# Designing a minibinder against a DUF6907 protein

The target is a DUF6907 domain-containing protein from Amycolatopsis: MNGQMTAVATRGAEYPDPFIPSPDQLKGTACIVCGADDAPEGQRIPVHHQDSPAVWACAEEATEACTLTGRPWWQTEPCPRWCQGTHNAYDQPADRQHFSKWESATPLSLQELDSYRIGDEYKHSAQFAIVYLQQPFRESAPKVRLTLPGNVNGFEFTVEEALSIAYALSFAVDLSAPTSMAT

The starting binder has 68 residues: SPMAPLQELIRVTAEEVMAAVERSGARLTKSELFELFAAEFYEQLPNKDREYLRRKFSQLLDDYRKRR

In silico complex, binder last:
Amino acid sequence: MNGQMTAVATRGAEYPDPFIPSPDQLKGTACIVCGADDAPEGQRIPVHHQDSPAVWACAEEATEACTLTGRPWWQTEPCPRWCQGTHNAYDQPADRQHFSKWESATPLSLQELDSYRIGDEYKHSAQFAIVYLQQPFRESAPKVRLTLPGNVNGFEFTVEEALSIAYALSFAVDLSAPTSMAT
Amino acid sequence: SPMAPLQELIRVTAEEVMAAVERSGARLTKSELFELFAAEFYEQLPNKDREYLRRKFSQLLDDYRKRR
Repeated sequence: MNGQMTAVATRGAEYPDPFIPSPDQLKGTACIVCGADDAPEGQRIPVHHQDSPAVWACAEEATEACTLTGRPWWQTEPCPRWCQGTHNAYDQPADRQHFSKWESATPLSLQELDSYRIGDEYKHSAQFAIVYLQQPFRESAPKVRLTLPGNVNGFEFTVEEALSIAYALSFAVDLSAPTSMAT
Repeated sequence: SPMAPLQELIRVTAEEVMAAVERSGARLTKSELFELFAAEFYEQLPNKDREYLRRKFSQLLDDYRKRR
């Protein structure tokens, strides 16, 4: 049972039901996730709720609260499936964007090694080409972002532009082959 | 992973900023925290892509807040 392990009242402390919040949680005197009523005012993160504008979560639980009660009040659409999901109700407009949890990192062997320090140790590593996705909440489509060595802002492409570049790279690789069907 | 040293450097430097701000009691937005991180550490980092660093910082901040 776990079973509903499971389902029998499981702890001595409050066990909030995420589908049936308490009156205190709905009126904003207790955290929507854990039921605590003692969070400092600056640690109370407003959370979207369909019917109750006063709902908040403890800062440490804001991401979980967004999952349980939907999403931040300013987020009208659910996250794309690739989004890392780091949104919360206090995000300022400039912070309201999706970033992918996925990235592709390719070491670039024709570039010099990077050198840097951690404490008294020098470290060396390859430089990388890195690809990931970004989409500000107000935009209807993702952008493909590419990081290359030395580039302070990276590059951004529409999906169509990224696809065109991918085809060009693949074509160049095919052209470079010394034999026609060497597979 | 060949990325692990870079990821570790970003994490250590970001968490240093987060801990210092937490000790001070200041309430800063994600962007304000990132700008402090960048002001202190950007020149020491091998990755210079500011948006990539912002992406990694956002994930690290979320993880930091969860661990408390």

The site is mostly strands and loops. The binder's first helix lies against target Y116, I118 and F128, and its second meets target T86, D91 and D95. Its third helix and the loop before it face target F99, E103, Y132, R145 and T147.

All structures and outcomes here are computed from models of the interface, not measured. Every mutation is in the binder and is made on the best design so far.

## D49I/Q59N

How does the candidate carrying D49I/Q59N fare?

Prediction: It ranks far lower, and no reliable complex emerges. Binder D49, in the loop, forms a salt bridge with target R145 and a hydrogen bond with target T147, neither of which isoleucine's side chain can make. Binder Q59, in helix 3, rests against target Q84 and is shortened. Either change could be responsible.

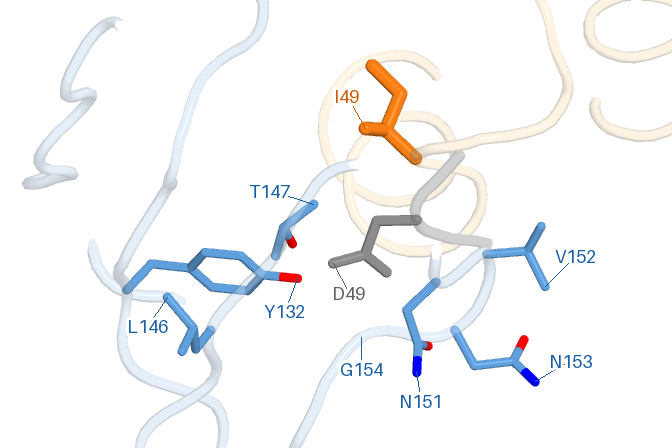
D49I near target Y132, T147 and V152, with the old side chain gray, the new one orange and target residues blue. In every panel, a dashed line is a polar contact in that particular model; some don't hold up in repeat predictions, and the text doesn't count them.

## P46D/R55T

What follows from P46D/R55T?

Prediction: Predicted affinity falls steeply, and the binder's placement becomes uncertain. Binder P46 lies against target D114 and Y116, so aspartate there might be repelled by D114. Binder R55 reaches from helix 3 to pack against target F99 and Y132, pair with E103 and hydrogen-bond to the backbone of S100, K101 and W102. Threonine is probably too short for this, though the mutations are not tested separately.

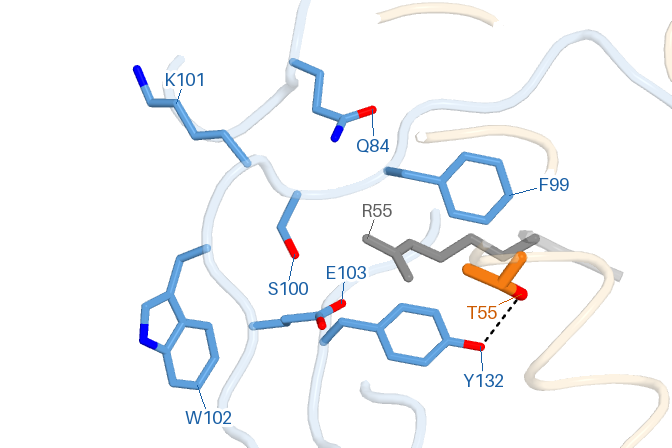
R55T with target F99, S100, E103 and Y132.

## K30R/Y52R

Where do the arginines of K30R/Y52R leave the design?

Prediction: The candidate ranks much lower, without a dependable pose. Binder K30, in helix 2, pairs with target D91, hydrogen-bonds to the T86 backbone and lies against D95. Binder Y52, in helix 3, packs against target I130 and Y132 and hydrogen-bonds to E103. Arginine keeps the charge at 30 in a different shape and removes the ring at 52; either could matter.

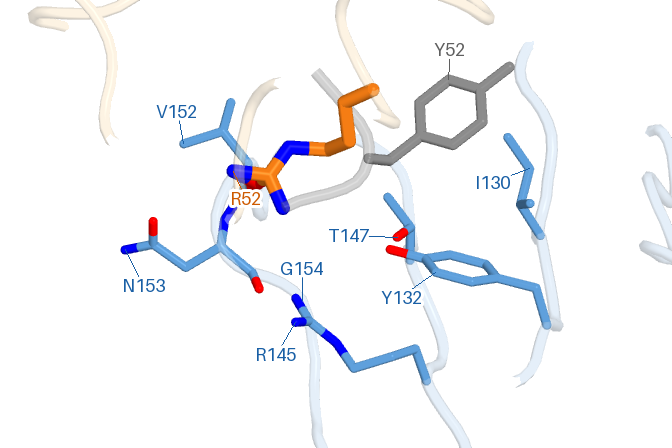
Y52R among target I130, Y132 and R145.

## D49E

What does D49E do on its own?

Prediction: It ranks far lower, and the model cannot settle on a complex. Glutamate keeps the negative charge but adds a methylene group. Engaging target R145 and T147 together therefore seems to depend on aspartate's length as well as its charge.

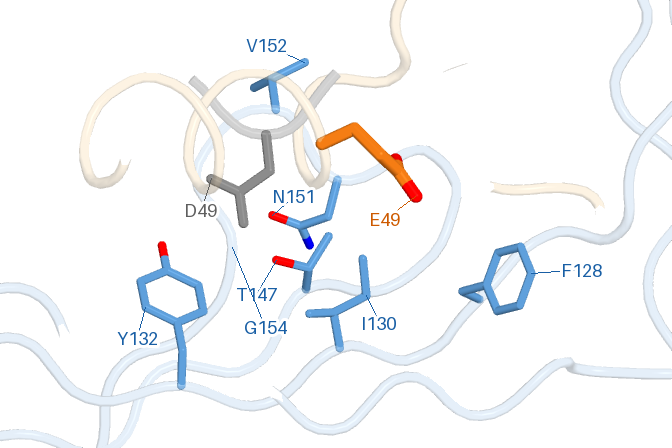
D49E laid onto the earlier pose, near target Y132, T147 and V152.

## K30A

And what about K30A?

Prediction: Predicted affinity drops sharply, with no trustworthy pose. Alanine can neither pair with target D91 nor hydrogen-bond through its side chain to the T86 backbone. This single mutation suggests that lysine anchors helix 2 at the acidic patch.

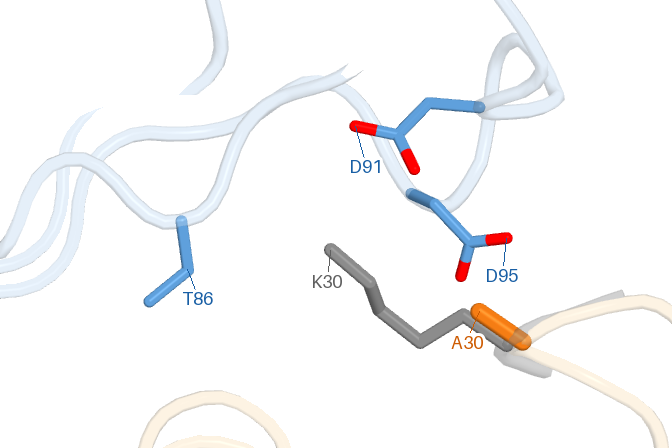
K30A laid onto the earlier pose, beside target T86, D91 and D95.

## Y42F/D49E

How does D49E fare alongside Y42F?

Prediction: This candidate also ranks far lower, its placement unresolved. Binder Y42, in helix 2, only grazes target V152, and phenylalanine removes its hydroxyl. D49E alone gives the same result, so we learn only that Y42F does not compensate.

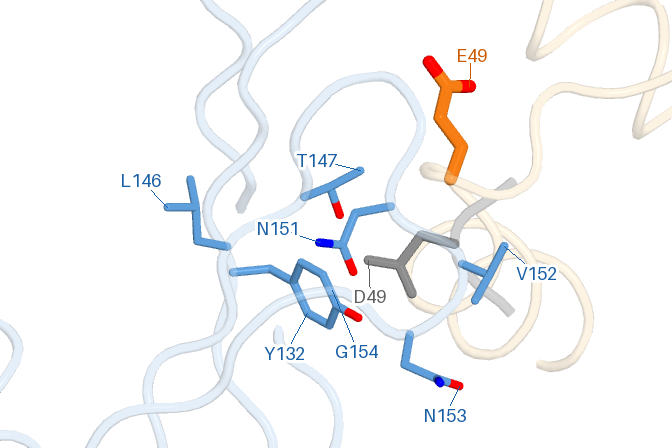
D49E laid onto the earlier pose, near target T147, V152 and N153.

## R68H

What happens with R68H at the binder's C-terminus?

Prediction: The ranking is essentially unchanged, and the starting design stays. Neither arginine nor histidine keeps a lasting contact with the target, which probably explains the indifference.

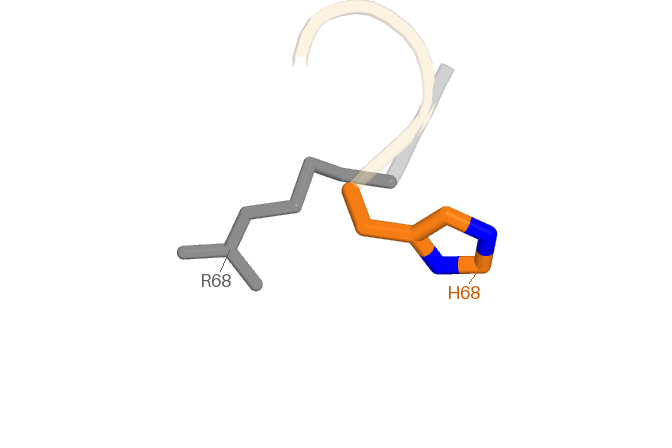
R68H with the old binder laid onto the new pose and no target residue close enough to draw.

## R54I

What is the effect of R54I in helix 3?

Prediction: The candidate ranks far lower. Binder R54 only brushes target Q97, and isoleucine only brushes target F99. Elsewhere, binder P5 gains packing against target Y116, and binder R55 against target E103. These contacts do not explain so large a fall.

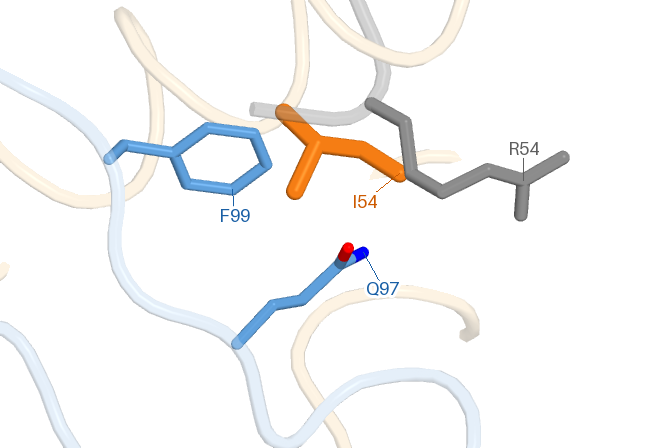
R54I beside target Q97 and F99.

## S58F

What does a ring do in S58F?

Prediction: Predicted affinity stays about level, and the mutation is not kept. Binder S58, in helix 3, hydrogen-bonds to target T86, whereas phenylalanine packs against target D95. Binder P5 also settles against target Y116. The new packing may offset the lost hydrogen bond.

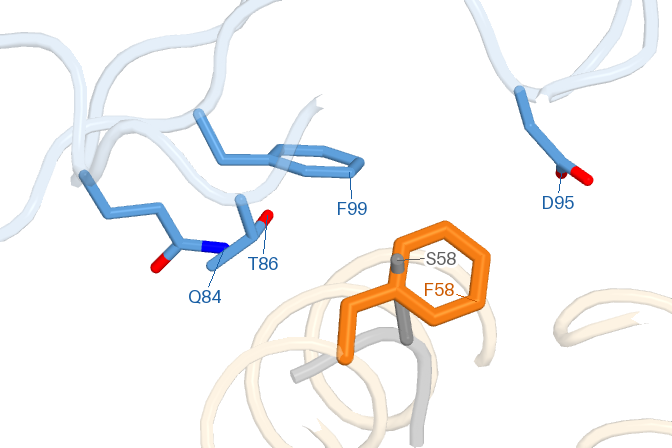
S58F among target Q84, T86, D95 and F99.

## D49E/D62E

What if D49E/D62E lengthens both aspartates?

Prediction: The ranking falls a long way, and no convincing complex forms. Binder D62, in helix 3, rests against target T86. Since D49E is already enough to unsettle the pose, the effect of D62E cannot be read.

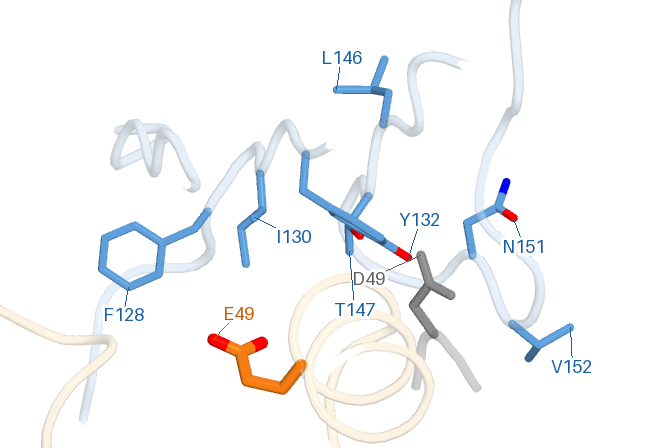
D49E laid onto the earlier pose, near target I130, Y132 and T147.

## K30M/R68L

How do the hydrophobic replacements K30M/R68L compare?

Prediction: They rank much lower, leaving the pose in doubt. Methionine approaches lysine's length but has no charge for target D91 and no donor for the T86 backbone. Binder R68 sits clear of the target, so K30M is the likelier cause, consistent with K30A.

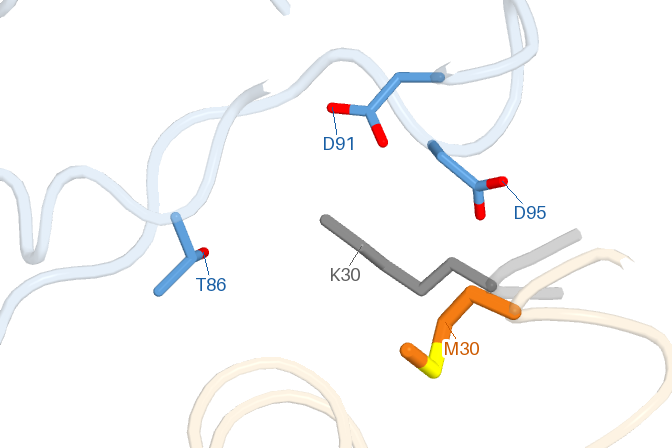
K30M laid onto the earlier pose, beside target T86, D91 and D95.

## L9V

What comes of L9V in helix 1?

Prediction: It ranks about the same and is not carried forward. Valine packs against target Y116 and I118 as leucine does, so this patch appears to accept either hydrophobic side chain.

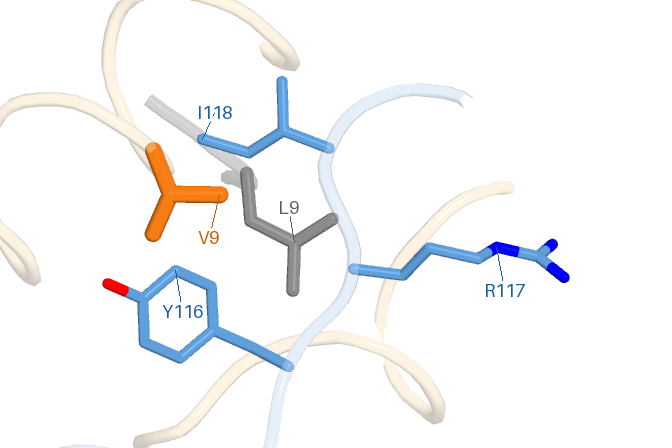
L9V beside target Y116, R117 and I118.

## P5N

Does P5N change the ranking?

Prediction: Yes, it ranks lower. Binder P5, early in helix 1, lightly touches target Y116, while asparagine makes no persistent contact. Proline's nonpolar ring may suit the tyrosine better, or its rigidity may help shape the start of the helix.

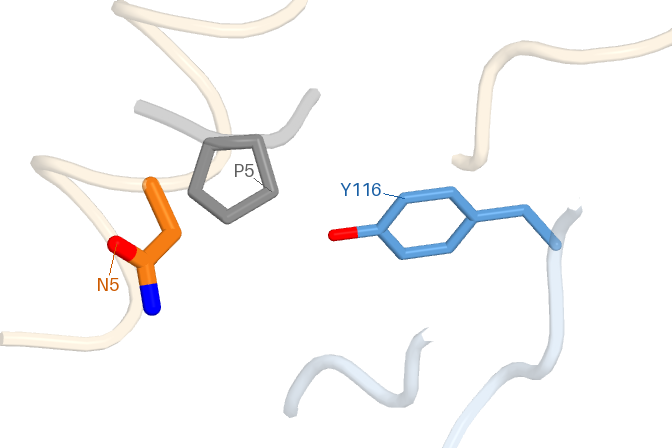
P5N beside target Y116.

## A38V/R55K

What does A38V/R55K bring?

Prediction: Predicted affinity rises, and this candidate becomes the best design so far. Binder position 38, in helix 2, stays off the target as alanine or valine. Binder K55 keeps arginine's packing against target F99 and Y132, its salt bridge with E103, and its hydrogen bonds to Q84 and the S100 backbone. It loses those to the K101 and W102 backbone, while binder R54 gains packing against target F99.

A long, positive side chain thus seems sufficient at 55. Valine might help within the binder's own fold, but neither mutation can be credited alone.

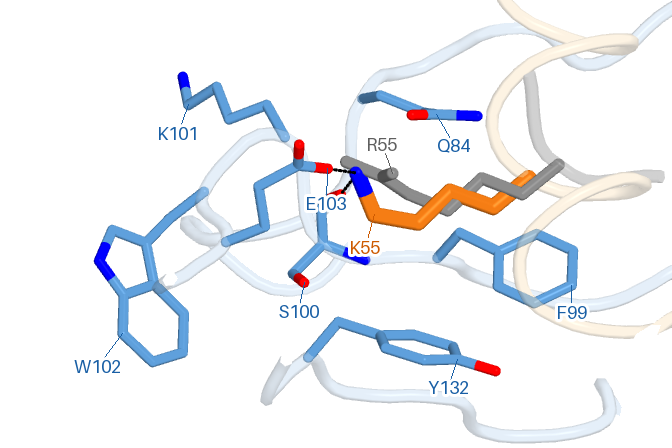
R55K with target F99, S100, K101, W102, E103 and Y132.

## E51K/K55V

On this new background, how does E51K/K55V fare?

Prediction: It ranks far lower, so A38V/R55K stays. Binder E51, in helix 3, hydrogen-bonds to target Q134 and lies against R145; lysine loses that bond and brings a like charge close to the arginine. Binder V55 retains only packing against target F99, giving up the E103 salt bridge.

The pose shifts. Binder D62 gains a hydrogen bond to target N88, but binder D49 and Y52 lose theirs to target Y132, and binder T29 leaves target Q92. Repulsion and lost reach may both contribute.

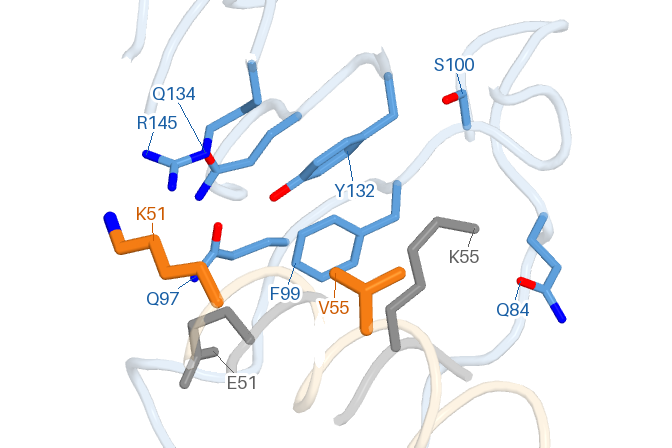
K55V and E51K with target F99, Y132, Q134 and R145.

## K48F

What happens with K48F in the loop before helix 3?

Prediction: The candidate ranks higher and becomes the best design so far. Binder K48 only skims target N151, V152 and N153, whereas phenylalanine packs against target T147.

The pose moves too. Binder Y42 now packs against target V152, and binder Q44 meets target Y116 and hydrogen-bonds to the R117 backbone. Binder P46 leaves target D114 and Y116, and binder D49 loses its hydrogen bond to target Y132. The gain plausibly reflects both the ring's packing and this rearrangement.

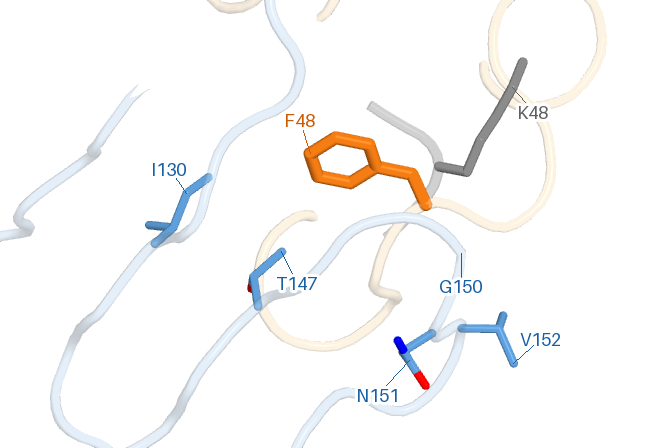
K48F among target I130, T147, N151 and V152.

## The resulting design

The best design overall carries A38V/K48F/R55K and ranks far higher than the start, with a confidently predicted interface.

Its sequence is: SPMAPLQELIRVTAEEVMAAVERSGARLTKSELFELFVAEFYEQLPNFDREYLRKKFSQLLDDYRKRR

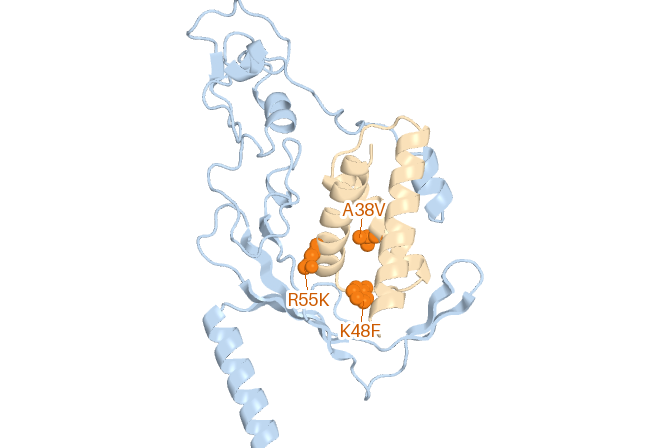
The final complex, with the target pale blue, the binder pale orange and the side chains that differ from the start as orange spheres.

## What this target asks of a binder

The predictions favor precisely placed charges: lysine at binder position 30 for target D91 and the T86 backbone, and aspartate at 49 for target R145 and T147. They also favor keeping binder R54, which in the final model pairs with target D95 and packs against F99.

On evidence from paired mutations, binder position 55 suits a long, positive side chain reaching target E103. Likewise, binder E51 is best kept beside target R145, and binder Y52 against target I130 and Y132.

Nonpolar packing completes the modelled interface: binder F48 on target T147, and binder P5 and L9 around target Y116 and I118. Valine at 9, phenylalanine at 58 and histidine at 68 make little difference.

The predictions argue against lengthening binder D49, removing the charge at 30, or introducing isoleucine at 54 or asparagine at 5. Less directly, they discourage a short side chain at 55 or a positive charge at 51.